An aspartate on a target loop, its negative charge close to a stretch of largely hydrophobic surface, was the most distinctive residue of this site. The target was a bacterial DUF7768 domain-containing protein, and the binder was a nanobody. All structures and outcomes were computed predictions, and no affinity was measured.

Target sequence: MQRVKVYVATPYAALHCSDEIRAHLAKQIAIKECEKISLANLDPISPVLWLEGKFDEATQREEALQAGLALLKECDYFYESTHPAAAHSKGMRHEREFAMANDIPQIKINADGGVDVCLWM

Starting nanobody sequence: ELQLVESGGGLVQAGGSLTVSCAASGRTISTYVLGWSRQAPGKERELVAGILKGDLTSYADTVKGRFTISRDNAKNTLYLQMNSLKPEDTAMYYCAARLFKDLSGEFQYWGQGTQVTVSG

Residues were numbered sequentially along each chain, without an antibody scheme. In the starting model, the binder's CDR2 loop lay against the target strand bearing Val117, with binder Leu52 and Leu56 covering target Tyr77 and Val117, and binder Lys53 paired with target Asp76. The CDR3 loop met the aspartate, target Asp103, and its neighbours. Each candidate was made from, and compared with, the best design so far, called the parent sequence. Edits were carried forward only when they improved on it.

## Candidate 1

With Leu56Ile and Phe100Leu, the nanobody ranked far worse. Binder Leu56 had rested against target Tyr77, Val115 and Val117, and binder Phe100 against target Asp76 and Pro105. The candidate could not be placed reliably on the target. Both replacements were hydrophobic, which suggested that shape or size mattered at one or both positions.

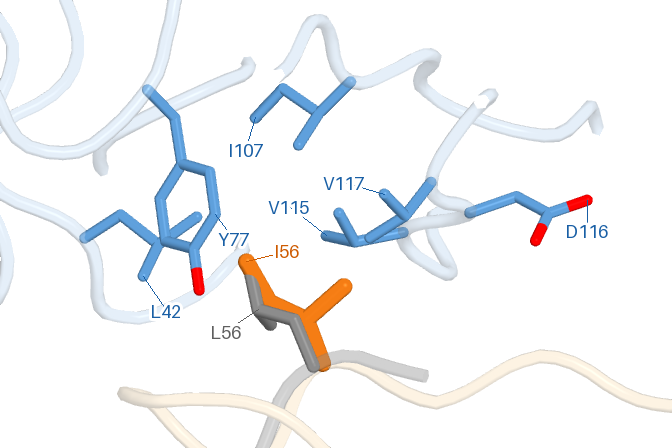
Leu56Ile near target Leu42, Tyr77, Val115 and Val117, with the old side chain gray, the new one orange and target residues blue. Throughout, dashed lines are the polar contacts of just the one model drawn; some don't hold up in repeat predictions, and the text doesn't count them.

## Candidate 2

Ser58Arg and Phe100Glu were predicted to diminish binding greatly. Binder Ser58 had hydrogen-bonded to the backbone of target Val117 and fitted against Val117 and Leu119. No dependable complex emerged. Arginine may have crowded that strand, or glutamate may have been repelled by target Asp76.

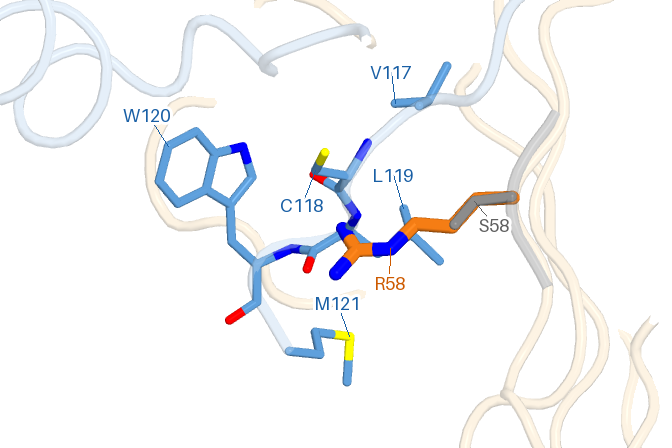
Ser58Arg, overlaid on the parent's pose, near target Val117, Leu119 and Met121.

## Candidate 3

Gly105Lys gave a better predicted binder and entered the parent sequence. The glycine had only grazed target Met121, whereas the lysine hydrogen-bonded to the backbone of target Met100 and lay against target Asp103. A long, positive side chain probably suited this acidic spot.

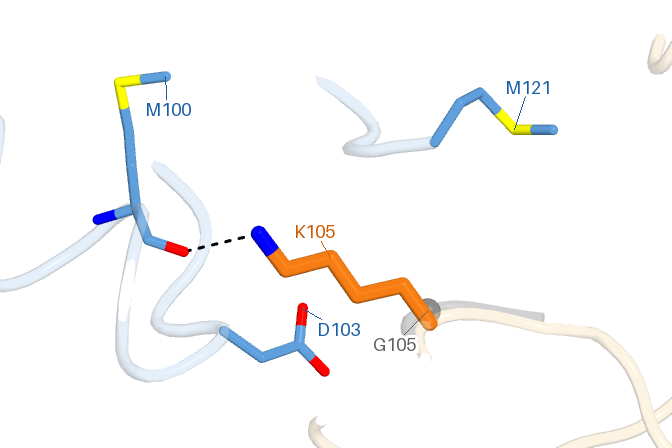
Gly105Lys with target Met100, Asp103 and Met121.

## Candidate 4

The candidate carrying Lys101Arg and Leu103Gly was predicted to bind more tightly, and both edits were kept. Binder Arg101 retained the lysine's hydrogen bonds to the target backbone at Lys73 and Cys75, added one at Asn102, and pressed against target Asp103 and Ile104. Arginine's broad guanidinium group can donate to several carbonyls at once. Binder Gly103 exchanged the leucine's contact with target Asn102 for a backbone hydrogen bond to target Asp103.

In the binder framework, Leu47 reached target Met121 and Lys64 formed a salt bridge with target Asp116. A possible cost was that binder Asp102 now sat near the like charge of target Asp103. The gain could not be assigned to either edit alone.

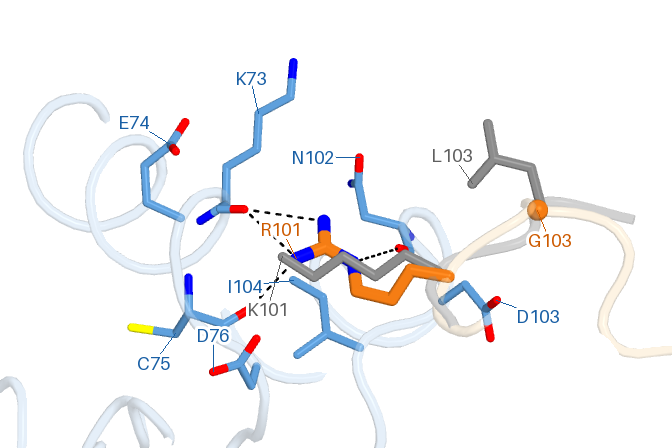
Lys101Arg and Leu103Gly with target Lys73, Cys75, Asn102, Asp103 and Ile104.

## Candidate 5

Phe100Tyr left predicted binding about the same and was not adopted. The phenylalanine had covered target Asp76, Tyr77 and Pro105, while the tyrosine merely brushed target Asp103. Hydrogen bonds from binder Arg101 to target Asn102 and from binder Asp102 to target Asp103 disappeared, but so did the close approach of those aspartates. That relief may have offset the losses, although the contacts did not fully explain the tie.

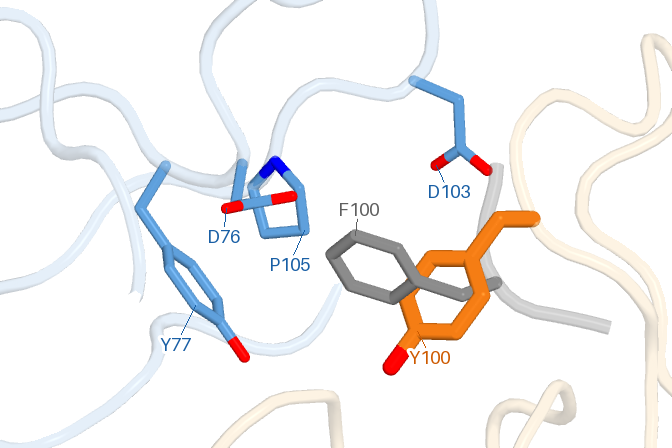
Phe100Tyr with target Asp76, Tyr77, Asp103 and Pro105.

## Candidate 6

Gly54Glu with Thr57Met ranked far worse. Binder Glu54 made fuller contact with target Val4, and binder Met57 preserved the main-chain hydrogen bond to target Val117. Binder Lys105 no longer lay against target Asp103, which seemed too little to explain so large a drop. CDR2 may have needed the flexibility of glycine or the strand preference of threonine.

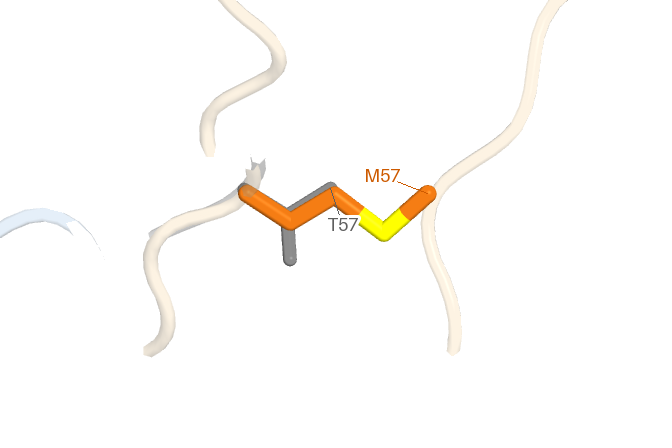
Thr57Met, with no target residue near enough to be drawn.

## Candidate 7

Leu56Met and Asp102Ile produced a much poorer predicted binder. The methionine touched the same target residues as the leucine, but binder Ile102 lost the backbone hydrogen bond to target Asp103. The binder also lost its Lys64 salt bridge and the packing of Ser58 on target Val117 and Lys105 on target Asp103. Any benefit from removing a like charge was apparently outweighed.

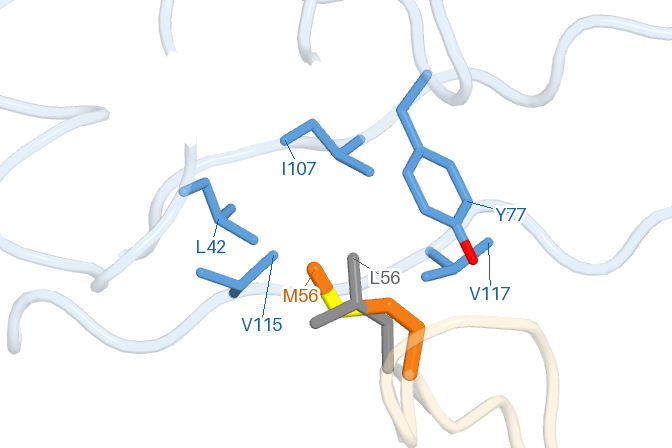
Leu56Met with target Leu42, Tyr77, Val115 and Val117.

## Candidate 8

After Phe100Leu and Arg101Leu, the nanobody was predicted to bind far more weakly. Binder Leu100 found no lasting contact, and Leu101 had no side-chain donors to replace the arginine's hydrogen bonds. Binder Asp102 and Gly103 also lost their backbone bonds to target Asp103. A new salt bridge from binder Lys105 to that aspartate evidently did not compensate.

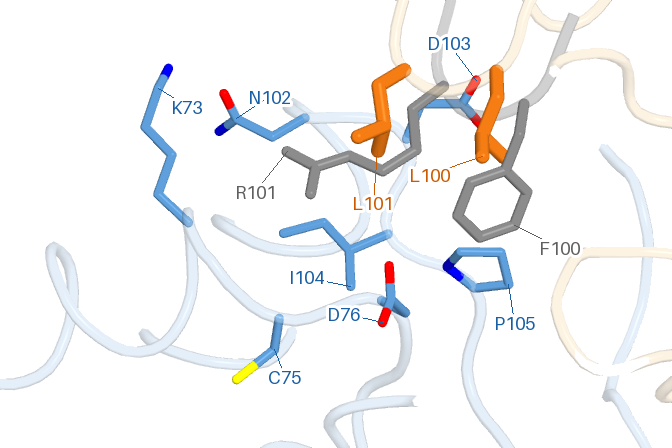
Phe100Leu and Arg101Leu with target Lys73, Cys75, Asp76, Asp103 and Pro105.

## Candidate 9

The pair Phe100Tyr and Arg101Tyr ranked far worse, and its placement on the target was uncertain. Because Phe100Tyr alone had been tolerated, the loss of binder Arg101 was the likelier cause. A tyrosine hydroxyl could hardly replace the arginine's bonds to the target backbone at Lys73, Cys75 and Asn102.

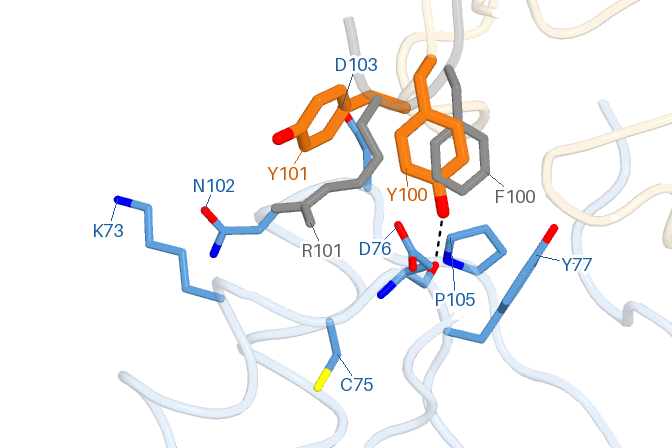
Phe100Tyr and Arg101Tyr with target Lys73, Cys75, Tyr77, Asn102 and Pro105.

## Candidate 10

Gly103Leu and Glu106Arg were predicted to diminish binding. The restored leucine leaned on target Asn102 and Asp103 but gave up the glycine's backbone hydrogen bond. Binder position 106 made no persistent contact in either form. The result suggested that glycine suited binder position 103, although an indirect effect of the charge reversal remained possible.

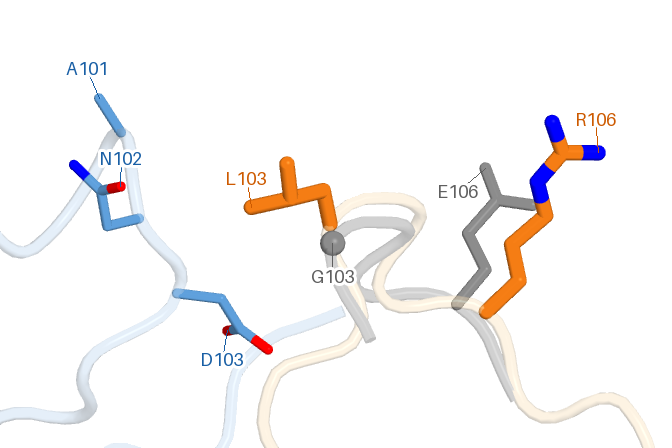
Gly103Leu and Glu106Arg with target Ala101, Asn102 and Asp103.

## Candidate 11

Gly50Pro combined with Gly54Tyr made a far poorer predicted binder. The glycines had only skimmed target Leu119 and Val4, respectively, and the new complex was too uncertain to interpret. Proline restricts the backbone and tyrosine adds bulk, so either could have distorted CDR2.

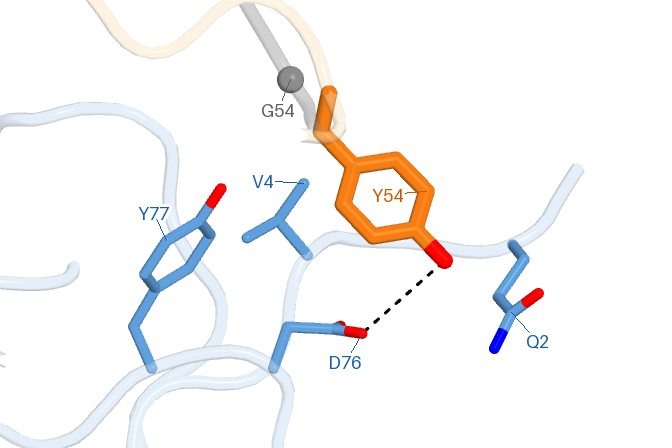
Gly54Tyr with target Gln2, Val4, Asp76 and Tyr77.

## Candidate 12

Arg98Ile alone ranked far worse. The arginine had formed a salt bridge with target Asp103, while the isoleucine made no stable contact. Binder Phe100 also slipped off target Asp76 and Tyr77, and binder Arg101 lost its bond to target Lys73. A long, positive residue here may have helped to position CDR3 in a way that a branched hydrophobic one could not.

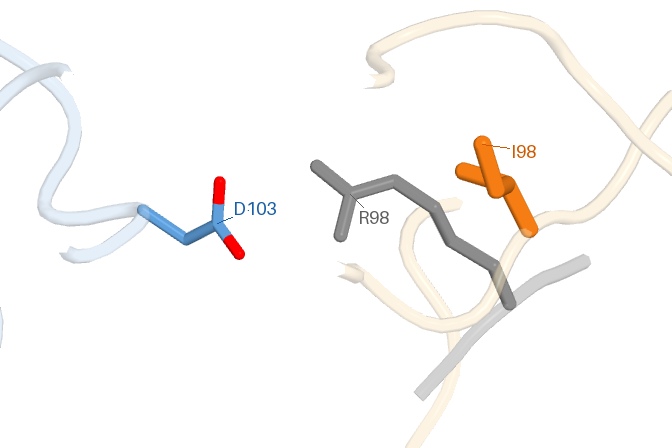
Arg98Ile with target Asp103.

## Candidate 13

With Lys53Arg and Arg101Glu, the nanobody was predicted to bind much more weakly. Binder Arg53 reproduced the lysine's contacts with target Asp76 and Tyr77, but binder Glu101 disengaged. The binder's Lys64 salt bridge was lost, as was the packing of its Phe100 on target Tyr77 and Pro105. The likelier cause was the glutamate, a negative group facing carbonyls and aspartates.

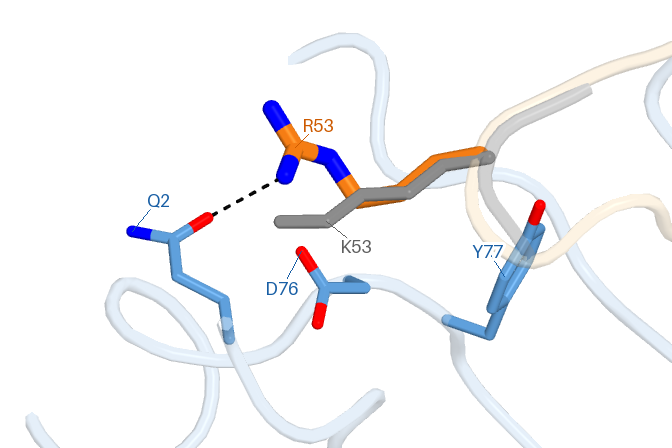
Lys53Arg with target Gln2, Asp76 and Tyr77.

## Candidate 14

Arg98Lys and Glu106Thr were predicted to boost binding and joined the parent sequence. Binder Lys98 lay against target Trp120 instead of pairing with target Asp103, and binder Lys105 switched from packing against that aspartate to a salt bridge with it. Binder Thr106, like the glutamate, had no regular target contact. Removing a negative charge may have helped near this acidic surface, but the two edits were not tested separately.

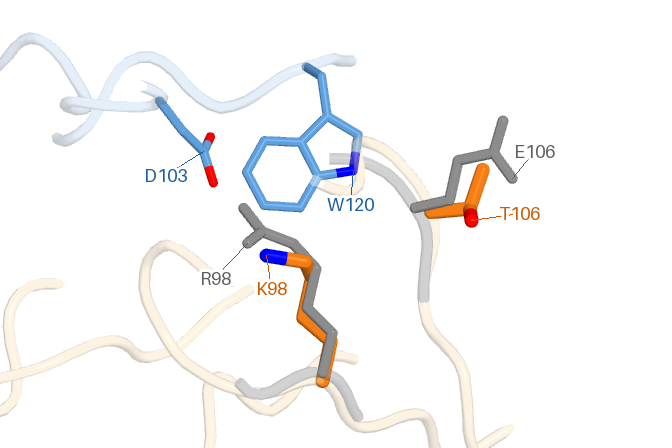
Arg98Lys and Glu106Thr with target Asp103 and Trp120.

## Candidate 15

Ser58Asn ranked about level with the parent sequence and was not retained. The asparagine kept the hydrogen bond and packing at target Val117, which may have been the position's main contribution. Its contact with target Leu119 was lost at little apparent cost, as were those of binder Leu56 with target Leu42 and binder Lys64 with target Asp116.

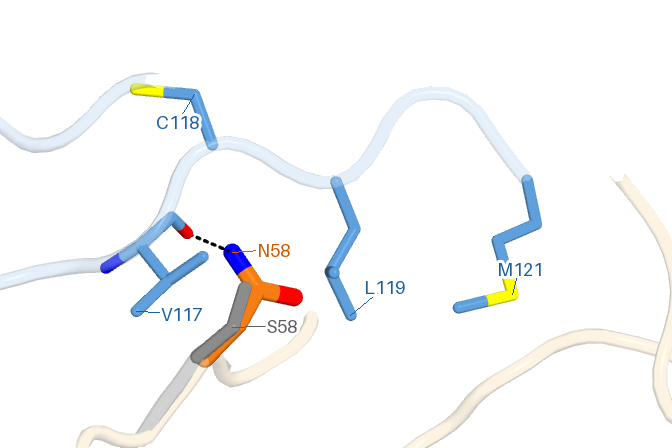
Ser58Asn with target Val117, Cys118, Leu119 and Met121.

## Candidate 16

Lys53Tyr and Phe100Asn yielded a much poorer predicted binder. Binder Tyr53 gained a hydrogen bond to target Gln2 and contact with target Val4, but could not form the salt bridge to target Asp76. Binder Asn100 made no sustained contact, and target Asp103 lost its bonds to binder Gly103 and Lys105. The missing charge, the missing ring at position 100, or both could have been responsible.

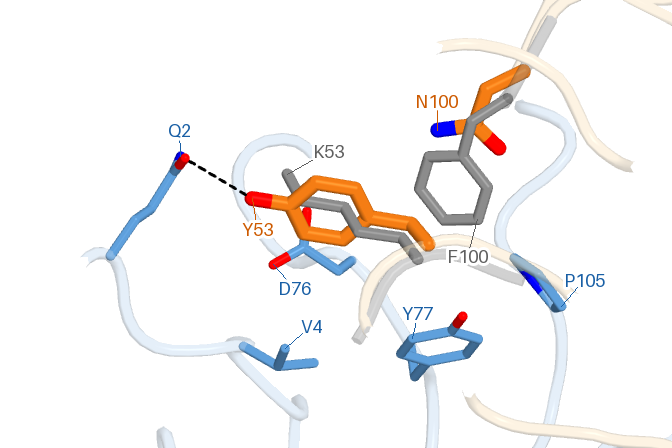
Lys53Tyr and Phe100Asn with target Gln2, Val4, Asp76, Tyr77 and Pro105.

## Candidate 17

Phe100Lys with Gly103Asn ranked far worse. Binder Lys100 left the surface that the ring had covered, and binder Asn103 lost the backbone bond to target Asp103. Although binder Leu52 gained contact with target Pro105, the unedited binder Arg101 released target Lys73 and Cys75, suggesting a wider disturbance of CDR3.

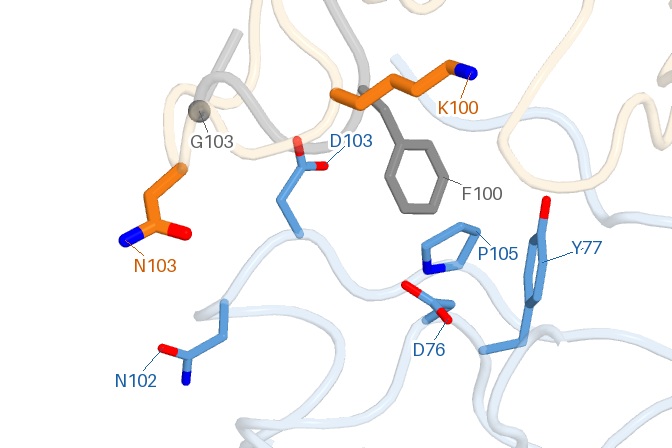
Phe100Lys and Gly103Asn with target Asp76, Tyr77, Asn102, Asp103 and Pro105.

## Final design and target preferences

Candidate 14 was the best overall, combining Arg98Lys, Lys101Arg, Leu103Gly, Gly105Lys and Glu106Thr. It ranked far better than the starting nanobody, and its interface was predicted with confidence.

Final sequence: ELQLVESGGGLVQAGGSLTVSCAASGRTISTYVLGWSRQAPGKERELVAGILKGDLTSYADTVKGRFTISRDNAKNTLYLQMNSLKPEDTAMYYCAAKLFRDGSKTFQYWGQGTQVTVSG

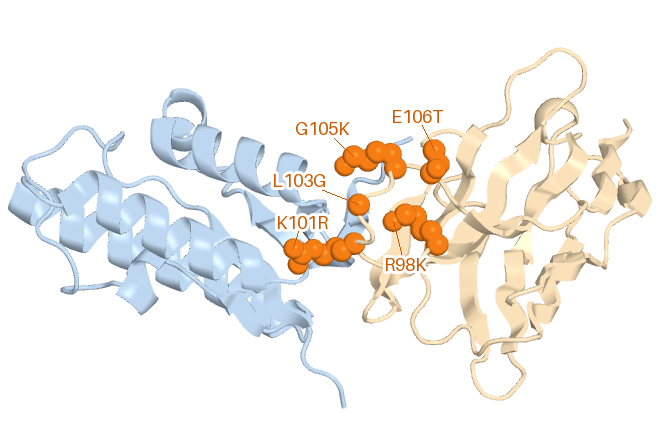
The final complex, with the target pale blue, the binder pale orange and side chains that differ from the start as orange spheres.

In the binder's CDR2, the predictions favored hydrophobic Leu52 and Leu56 over target Tyr77 and Val117, a positive residue at 53 beside target Asp76, and backbone pairing from position 57 to target Val117. A small polar residue, serine or asparagine, served at 58.

In the binder's CDR3, they favored an aromatic ring at 100, arginine at 101 to bond with target backbone carbonyls, and a long positive side chain at 98. Binder Gly103 and Lys105 engaged target Asp103 through backbone and charge, respectively.

The predictions disfavored isoleucine at binder position 98. On the less direct evidence of paired edits, they also argued against non-aromatic residues at 100, neutral or acidic residues at 101, and replacing the glycines at 50, 54 and 103.